A phenylalanine just past the end of a β-strand marked the centre of this site on a bacterial HpcH/HpaI aldolase/citrate lyase domain-containing protein. Helices and a tryptophan-bearing loop lay nearby. The structures described here, and every verdict on whether a mutation helped, hurt or left binding alone, came from computation rather than measurement.

Target: MARAWDHDPTTAARLLDAGAWGLVFPHVSTPEQAEKLAQAVRYPPRGNRSVGTGRCVTLAPDYRQRFDDAVLCIPQIEDMEGINNAEAIARVEGIDIGFLGPGDLAMSMGVAAGHPDHEAALQAFRAGCVKAGKPSGIPVKDSAEVKRRVAEGFQFIDFSNDMRFLEATAQAAYREATAG

Starting minibinder, 71 residues: SPRWILIIVDALIYDRDGDLIQIDSASARHRADEDISEIAARLLDELSGVIEEAYRRGYSVSIDVILLIEN

Predicted complex (target, then binder):
Amino acid sequence: MARAWDHDPTTAARLLDAGAWGLVFPHVSTPEQAEKLAQAVRYPPRGNRSVGTGRCVTLAPDYRQRFDDAVLCIPQIEDMEGINNAEAIARVEGIDIGFLGPGDLAMSMGVAAGHPDHEAALQAFRAGCVKAGKPSGIPVKDSAEVKRRVAEGFQFIDFSNDMRFLEATAQAAYREATAG
Amino acid sequence: SPRWILIIVDALIYDRDGDLIQIDSASARHRADEDISEIAARLLDELSGVIEEAYRRGYSVSIDVILLIEN
Repeated sequence: MARAWDHDPTTAARLLDAGAWGLVFPHVSTPEQAEKLAQAVRYPPRGNRSVGTGRCVTLAPDYRQRFDDAVLCIPQIEDMEGINNAEAIARVEGIDIGFLGPGDLAMSMGVAAGHPDHEAALQAFRAGCVKAGKPSGIPVKDSAEVKRRVAEGFQFIDFSNDMRFLEATAQAAYREATAG
Repeated sequence: SPRWILIIVDALIYDRDGDLIQIDSASARHRADEDISEIAARLLDELSGVIEEAYRRGYSVSIDVILLIEN
């Protein structure tokens, strides 16, 4: 999975050509934006992704024939407009998972993380995804939050924020590479 | 009934210009009652050779851990 930095179809194509199986797109607030993104990650006639010659074609013998059914197109919702449009965004054909950006959402709302209005917005988004028949996702900070969010109904969990453990393992690999 | 979790560890490799040039992944399917952090660490170990080579070439590496809950 890779995180796009914008909604430009060229950005999406570059990341997918590098071998990404799915993309998280920032600041999705409207179903119209979601429609364009769903098209950007798929080849014609389903979308408008340009045919490239990147590393992706080495991942499977029939990559170009099959990837449009396997790709994950994941809008990240980070403002109240996106929260209010949750069902409409999630219902878009070609959107696979609705994903929250709780940090940027809190900033956009002008409240601290943990404020009751912030949690209510997260749950309103999740409920909108349920109405659309789509899974929802959220980043978490630790394994206790994993259990809570799963019990609430979230199905896509970004556990990357427990990075000190994983970073230490990667640093050890770096030291081995530079020692020899 | 216990839920299944698909745990995915991604190694995202960026060249010296900051462009994403490679993603390698390791994954495992587990029951929800297992220690996710321990499983993620083992999956990262499966990627250690790719990570070491990326650093040896002067590339940057970012690590993501994604959980997909099945029902």

In the starting model, the binder's third strand paired with the target backbone at Gln155, Ile157 and Phe159. Its first two strands lay near target Trp21 and Arg55, and its helix reached target Leu166 and Tyr174. All mutations below were in the binder, each candidate being made from the best design so far and compared with it.

## Candidate 1: helix and third strand

After Tyr55Met/Arg56Lys/Leu67Phe, predicted affinity was far lower, and the candidate was dropped. Tyr55 had rested on target Tyr174, Leu67 had lain against target Val146, Ile157 and Phe159, and Arg56 had lacked a steady partner. The variant could not be placed reliably on the target. A bulky ring at 67 may have crowded the paired strands, but no contacts were available to show it.

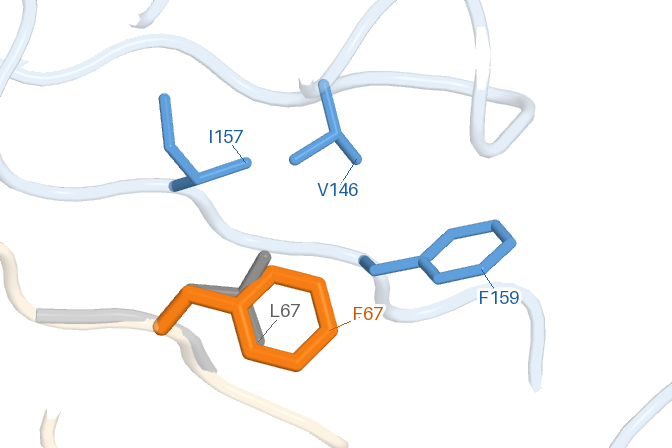
Leu67Phe beside target Val146, Ile157 and Phe159, with the old side chain gray, the new one orange and target residues blue. The close-ups each come from a single predicted structure, whose polar contacts are dashed; only those that persist from model to model count as bonds in the text.

## Candidate 2: two glycines

One would expect the Leu12Gly/Leu68Gly variant to bind more weakly, and it was set aside. The leucines had covered target Ala2 and Phe156, respectively; Gly12 found no partner and Gly68 only grazed target Gln155. A hydrogen bond and a salt bridge to target Arg55 also disappeared. Glycine offers little nonpolar surface and makes strands flexible, and either could have mattered.

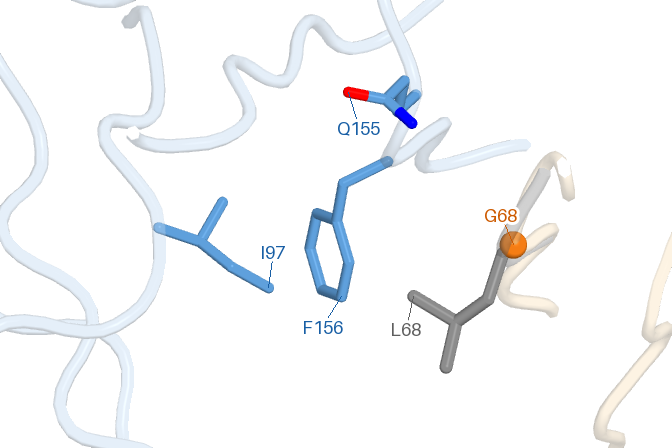
Leu68Gly with target Ile97, Gln155 and Phe156.

## Candidate 3: the second strand

The predicted grip of the Ile23Val variant tightened, making it the best design so far. Valine, one carbon smaller, sat against target Gly19 and Ala20 and kept the backbone hydrogen bond to target Arg55, just as isoleucine had. The unchanged contacts did not explain the gain.

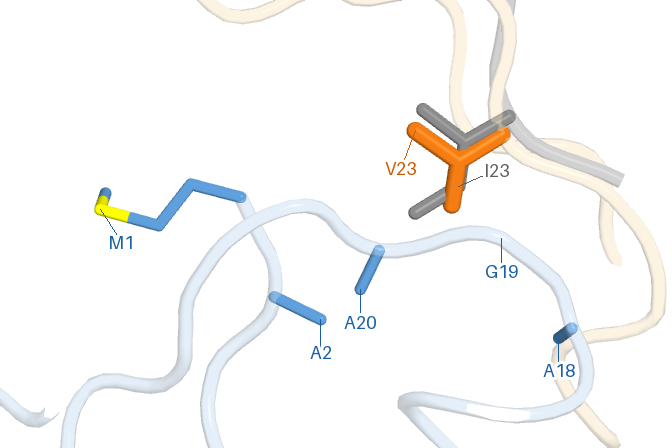
Ile23Val with target Ala18, Gly19 and Ala20.

## Candidate 4: two alanines

The binder bearing Leu12Ala/Leu68Ala fell far short of the best design so far in predicted binding. As with glycine, contact with target Ala2 and Phe156 vanished. Binder Val23 lost its bond to target Arg55, although binder Val65 reached target Phe165. Since alanine is less flexible than glycine, missing bulk at one or both positions was the likelier common cause.

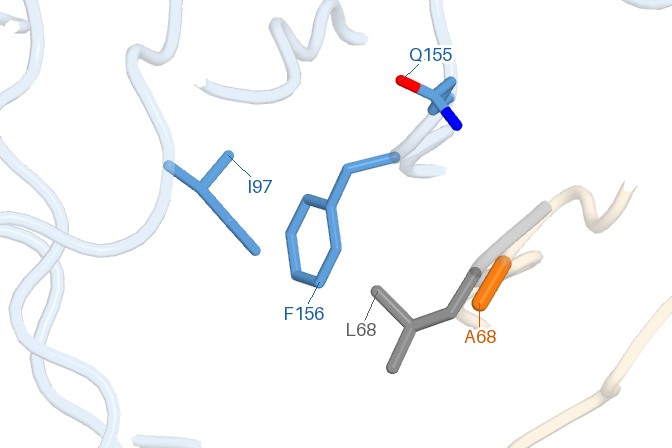
Leu68Ala with target Ile97, Gln155 and Phe156.

## Candidate 5: serines and a glutamate

Carrying Ala28Ser/Ser37Glu/Asp64Ser, the binder formed a stronger predicted interaction, and all three mutations were kept. Ser37 had only brushed the target, whereas Glu37 lay against target Phe159 and Phe165, despite the like charge of target Asp162 nearby. Position 28 stayed out of contact and position 64 remained marginal. Glutamate's longer chain plausibly helped, though it was not tested alone.

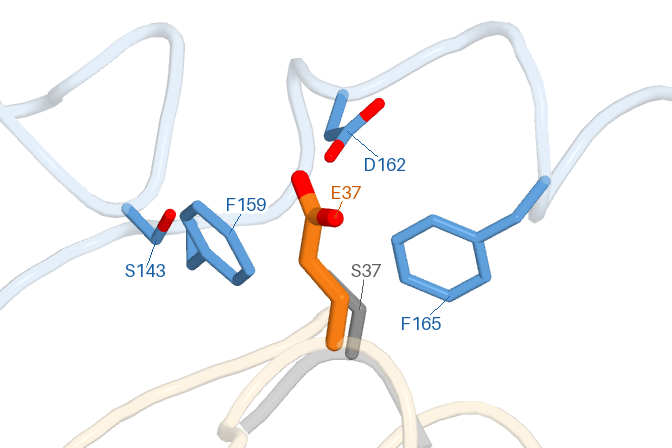
Ser37Glu with target Phe159, Asp162 and Phe165.

## Candidate 6: a shorter acid

Ser1Gly/Ile5Met/Glu37Asp was predicted to preserve affinity and was not adopted. Positions 1 and 5 had no steady contacts before or after. Asp37 kept target Phe159 and gave up Phe165, gaining a hydrogen bond to target Ser143 and a salt bridge to target Arg164. The polar gains may have offset the lost packing.

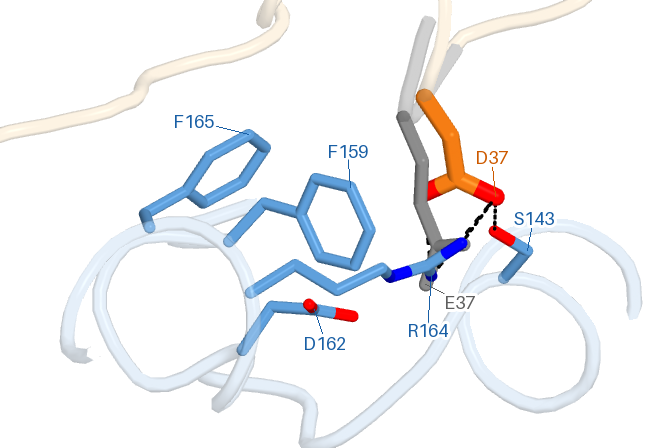
Glu37Asp with target Ser143, Phe159, Arg164 and Phe165.

## Candidate 7: second strand and helix

After Val23Ile/Asp24Ala/Tyr55Arg, predicted affinity was about the same, so the earlier design stayed. Ile23 touched target Ala20 but no longer Gly19, and Ala24 lost aspartate's faint contact with target Arg55. The binder's new Arg55 traded packing on target Ala173 and Tyr174 for a salt bridge to target Glu167. Valine's advantage at 23 was evidently either masked or dependent on context.

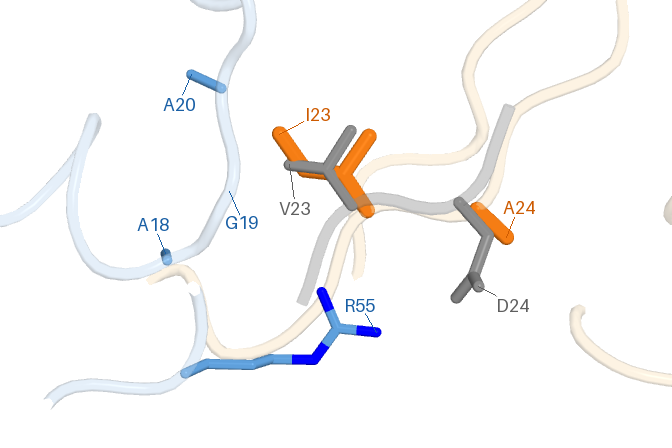
Val23Ile and Asp24Ala with target Gly19, Ala20 and Arg55.

## Candidate 8: methionine at 68

One would expect the Asp45Ala/Leu68Met variant to bind about as tightly, and it was not retained. Position 45 made no steady contact in either form. Met68 preserved leucine's contact with target Phe156 and extended to target Trp21, while binder Leu44 slipped off target Leu166. A long nonpolar side chain seemed an adequate substitute at 68.

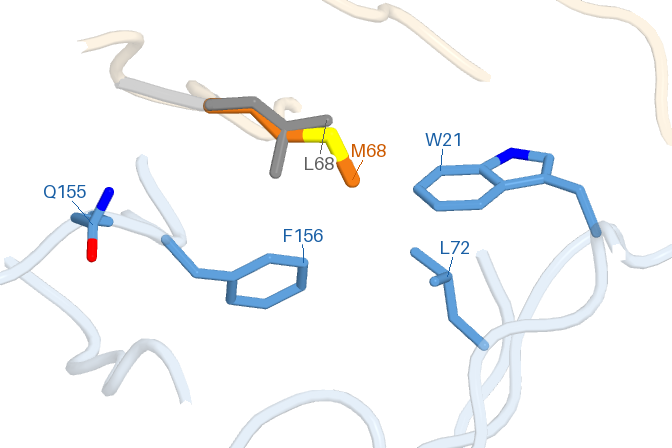
Leu68Met with target Trp21 and Phe156.

## Candidate 9: charges on the helix

The modelled grip of the Tyr55Arg/Arg57Glu variant neither tightened nor loosened, and the best design so far stood. This time the binder's Arg55 left target Ala173 and Tyr174 without finding another partner; position 57 had none before or after. The tyrosine's packing therefore looked dispensable.

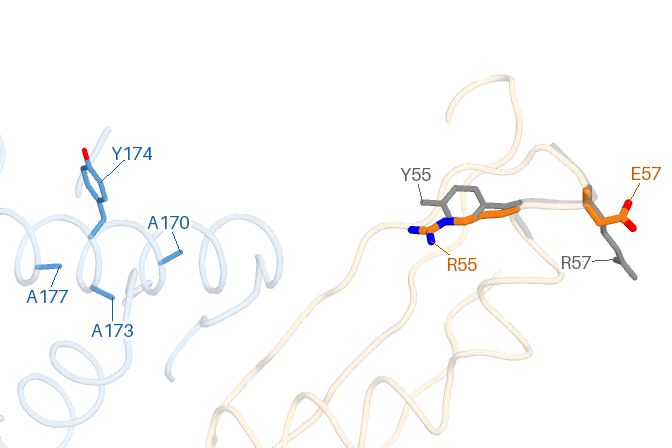
Tyr55Arg and Arg57Glu with target Ala173 and Tyr174.

## Candidate 10: loop and helix

The binder bearing Leu20Met/Glu52Pro underperformed in predicted binding and was discarded. Met20 kept target Leu15 but exchanged target Ala18 for Ala2. Pro52 touched target Ala173 and Glu176, removing the like-charge pairing of Glu52 with the latter. Proline disrupts helical hydrogen bonding, which may have outweighed that relief, though Met20 could also have been responsible.

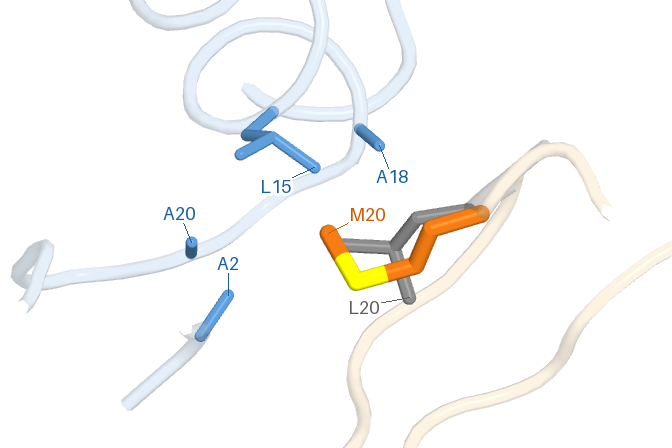
Leu20Met with target Ala2, Leu15 and Ala18.

## Candidate 11: two aromatic rings

Carrying Ala40Tyr/Ile66Phe/Asn71Thr, the binder formed a weaker predicted interaction and was passed over. Tyr40 reached target Phe159 and Phe165, which alanine had not, while Thr71 lost asparagine's hydrogen bond to target Gln155. Phe66 kept target Met1, Phe156 and Asp158 but lost Trp21, as did binder Ile8 and Asp10. Disturbance around the tryptophan may have cost more than the tyrosine added.

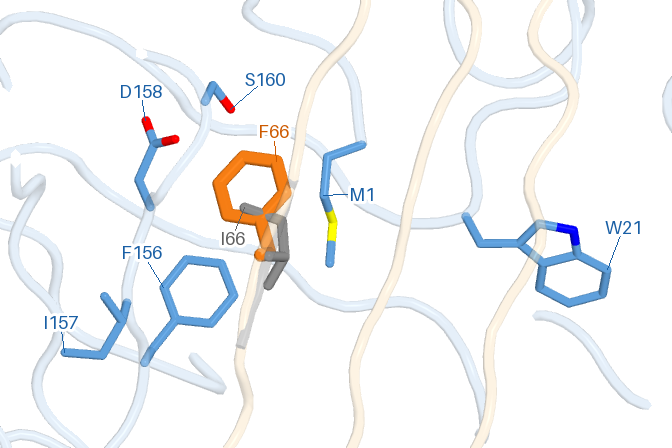
Ile66Phe with target Met1, Trp21, Phe156 and Asp158.

## Candidate 12: along the helix

Leu44Ala/Tyr55Arg/Tyr59His was predicted to leave affinity essentially unchanged and was not carried forward. Ala44 gave up leucine's contacts with target Leu166 and Thr169, position 55 again left target Ala173 and Tyr174, and position 59 remained unengaged. Binder Arg3 settled against target Val150, and binder Glu37 no longer lay close to target Asp162. The lost helix contacts apparently contributed little or were compensated.

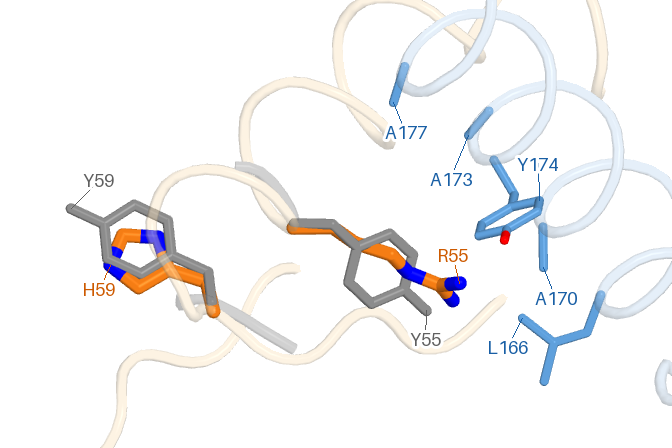
Tyr55Arg and Tyr59His with target Leu166, Ala173 and Tyr174.

## Candidate 13: second and third strands

After Gln22His/Leu68Met/Ile69Gln, predicted affinity was lower, and the mutations were dropped. His22 left target Arg55 and merely skimmed target Ala18. Gln69 stayed paired with target Gln155 but lost isoleucine's hydrophobic contact with target Val150. Met68 again met target Trp21 and Phe156; its earlier tolerance pointed suspicion at the other two mutations.

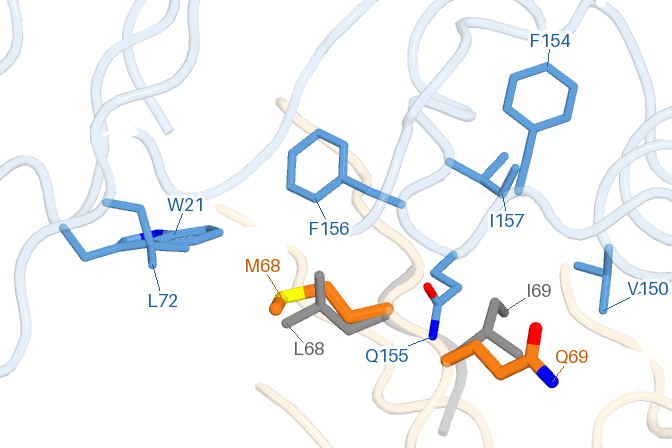
Ile69Gln and Leu68Met with target Trp21, Val150, Gln155 and Phe156.

## Candidate 14: three neighbours

One would expect the Val65Ser/Ile66Glu/Leu67Ile variant to bind less tightly, and it was not kept. Backbone pairing survived, and Ser65 added a contact with target Met163, but Ile67 lost side-chain packing on target Ile157. Glu66 brought a negative charge beside target Asp158 and left target Trp21, which binder Ile8 and Asp10 also released. Repulsion and poorer nonpolar cover were both plausible causes.

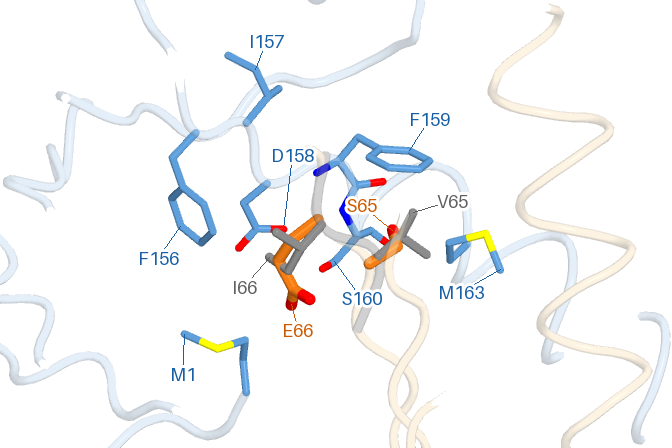
Val65Ser and Ile66Glu with target Phe156, Asp158, Phe159 and Met163.

## Candidate 15: two leucines

The predicted grip of the Ala40Leu/Ile69Leu variant loosened, so it was set aside. Leu69 reproduced isoleucine's contacts with target Val150 and Gln155. Leu40 gained target Phe159 while binder Glu37 lost it, suggesting competition for the ring. Leucine's lower preference for strands could also have counted at 69.

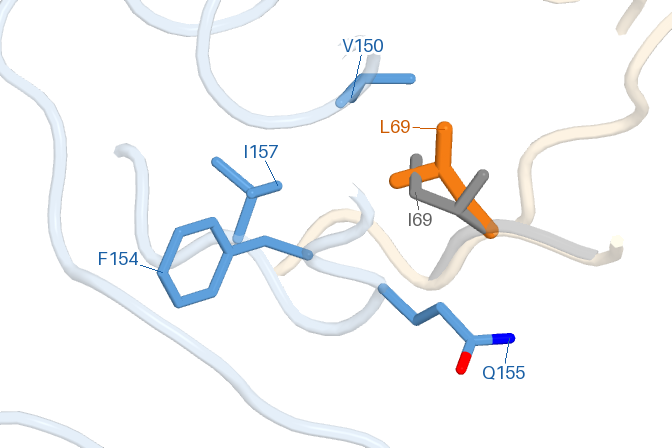
Ile69Leu with target Val150 and Gln155.

## Candidate 16: the periphery

The binder bearing Ile5Met/Ala32Ile outperformed the best design so far in predicted binding and replaced it. Position 5 remained out of contact, and Ile32 just reached target Val150, which alanine had not. Binder Val23 gained a backbone bond to target Ala18 and binder Ile36 met target Val146, while binder Leu67 left target Phe159. These small shifts did not clearly explain the gain.

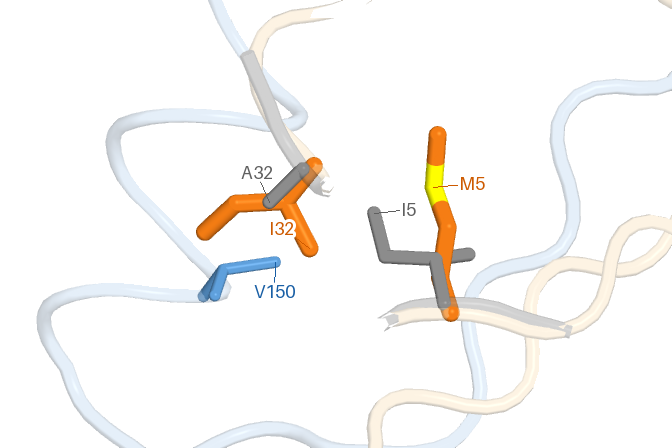
Ala32Ile and Ile5Met with target Val150.

## Candidate 17: the amino-terminal half

Carrying Arg3Asp/Ile8Met/Gln22Arg, the binder roughly matched the best design so far in predicted affinity and was not adopted. Asp3 lost arginine's slight contact with target Val150, against which binder Ile32 now settled. Met8 covered target Trp21 as isoleucine had. Arg22, like glutamine, lay along target Arg55, and the like charges appeared tolerable.

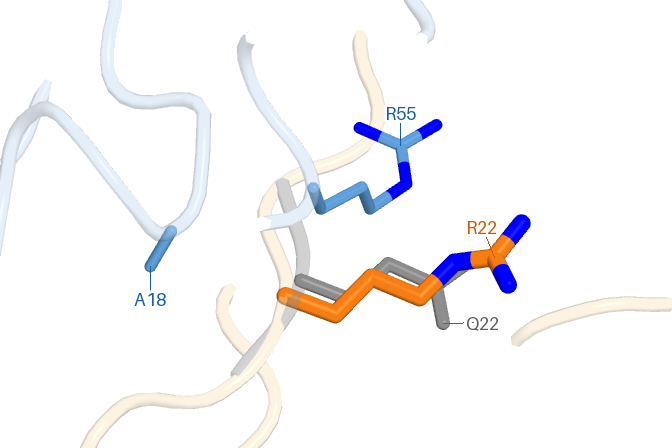
Gln22Arg with target Ala18 and Arg55.

## Candidate 18: glutamine at 67

Leu67Gln was predicted to reduce affinity, and leucine stayed. Glutamine maintained both backbone pairing and packing with target Ile157 but lost target Val146. This lone mutation suggested that strand pairing needed the support of a nonpolar side chain here.

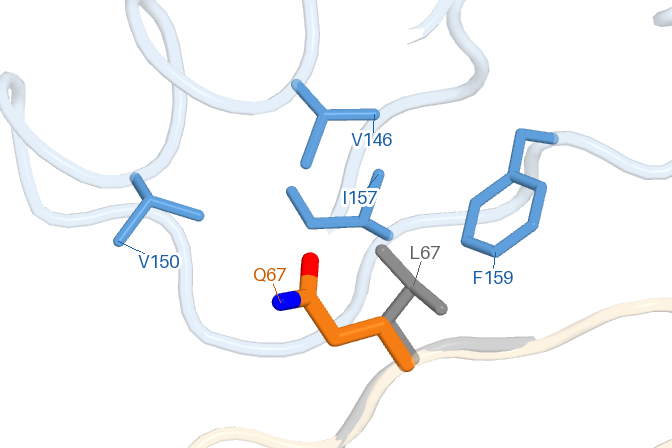
Leu67Gln with target Val146, Val150, Ile157 and Phe159.

## What the predictions favored

The best design overall was candidate 16, carrying Ile5Met/Ile23Val/Ala28Ser/Ala32Ile/Ser37Glu/Asp64Ser. It was predicted to bind far better than the starting design, with a confidently modelled interface.

Final minibinder: SPRWMLIIVDALIYDRDGDLIQVDSASSRHRIDEDIEEIAARLLDELSGVIEEAYRRGYSVSISVILLIEN

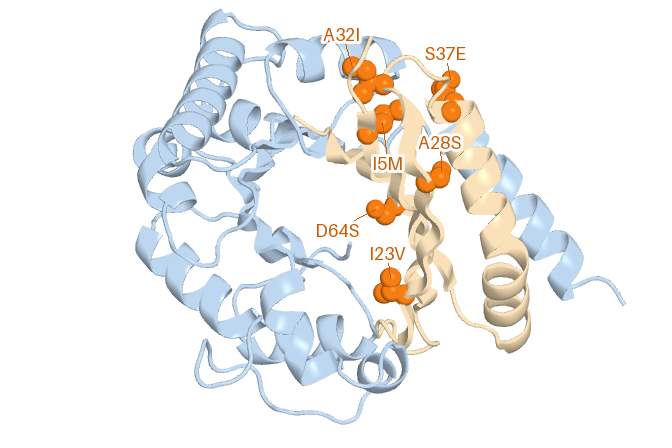
The final complex, with the target pale blue, the binder pale orange and side chains differing from the start shown as orange spheres.

The predictions favored a binder strand paired with target Gln155, Ile157 and Phe159 and lined with nonpolar side chains. Binder Val65 faced target Phe159, Ile66 faced Trp21 and Phe156, Leu67 faced Val146 and Ile157, and Ile69 faced Val150. Binder position 68 accepted leucine or methionine over target Phe156.

Around this core, the favored binder had leucines at 12 and 20, valine at 23, isoleucine or methionine at 8 against target Trp21, and glutamate or aspartate at 37 beside target Phe159. Helix positions 44 and 55 were more forgiving.

The predictions argued most directly against glutamine at binder position 67. On the evidence of combined mutations, they also discouraged shrinking 12 and 68 together, aromatic rings at 66 or 67, an acid at 66, glutamine at 69, extra bulk at 40 and proline within the helix.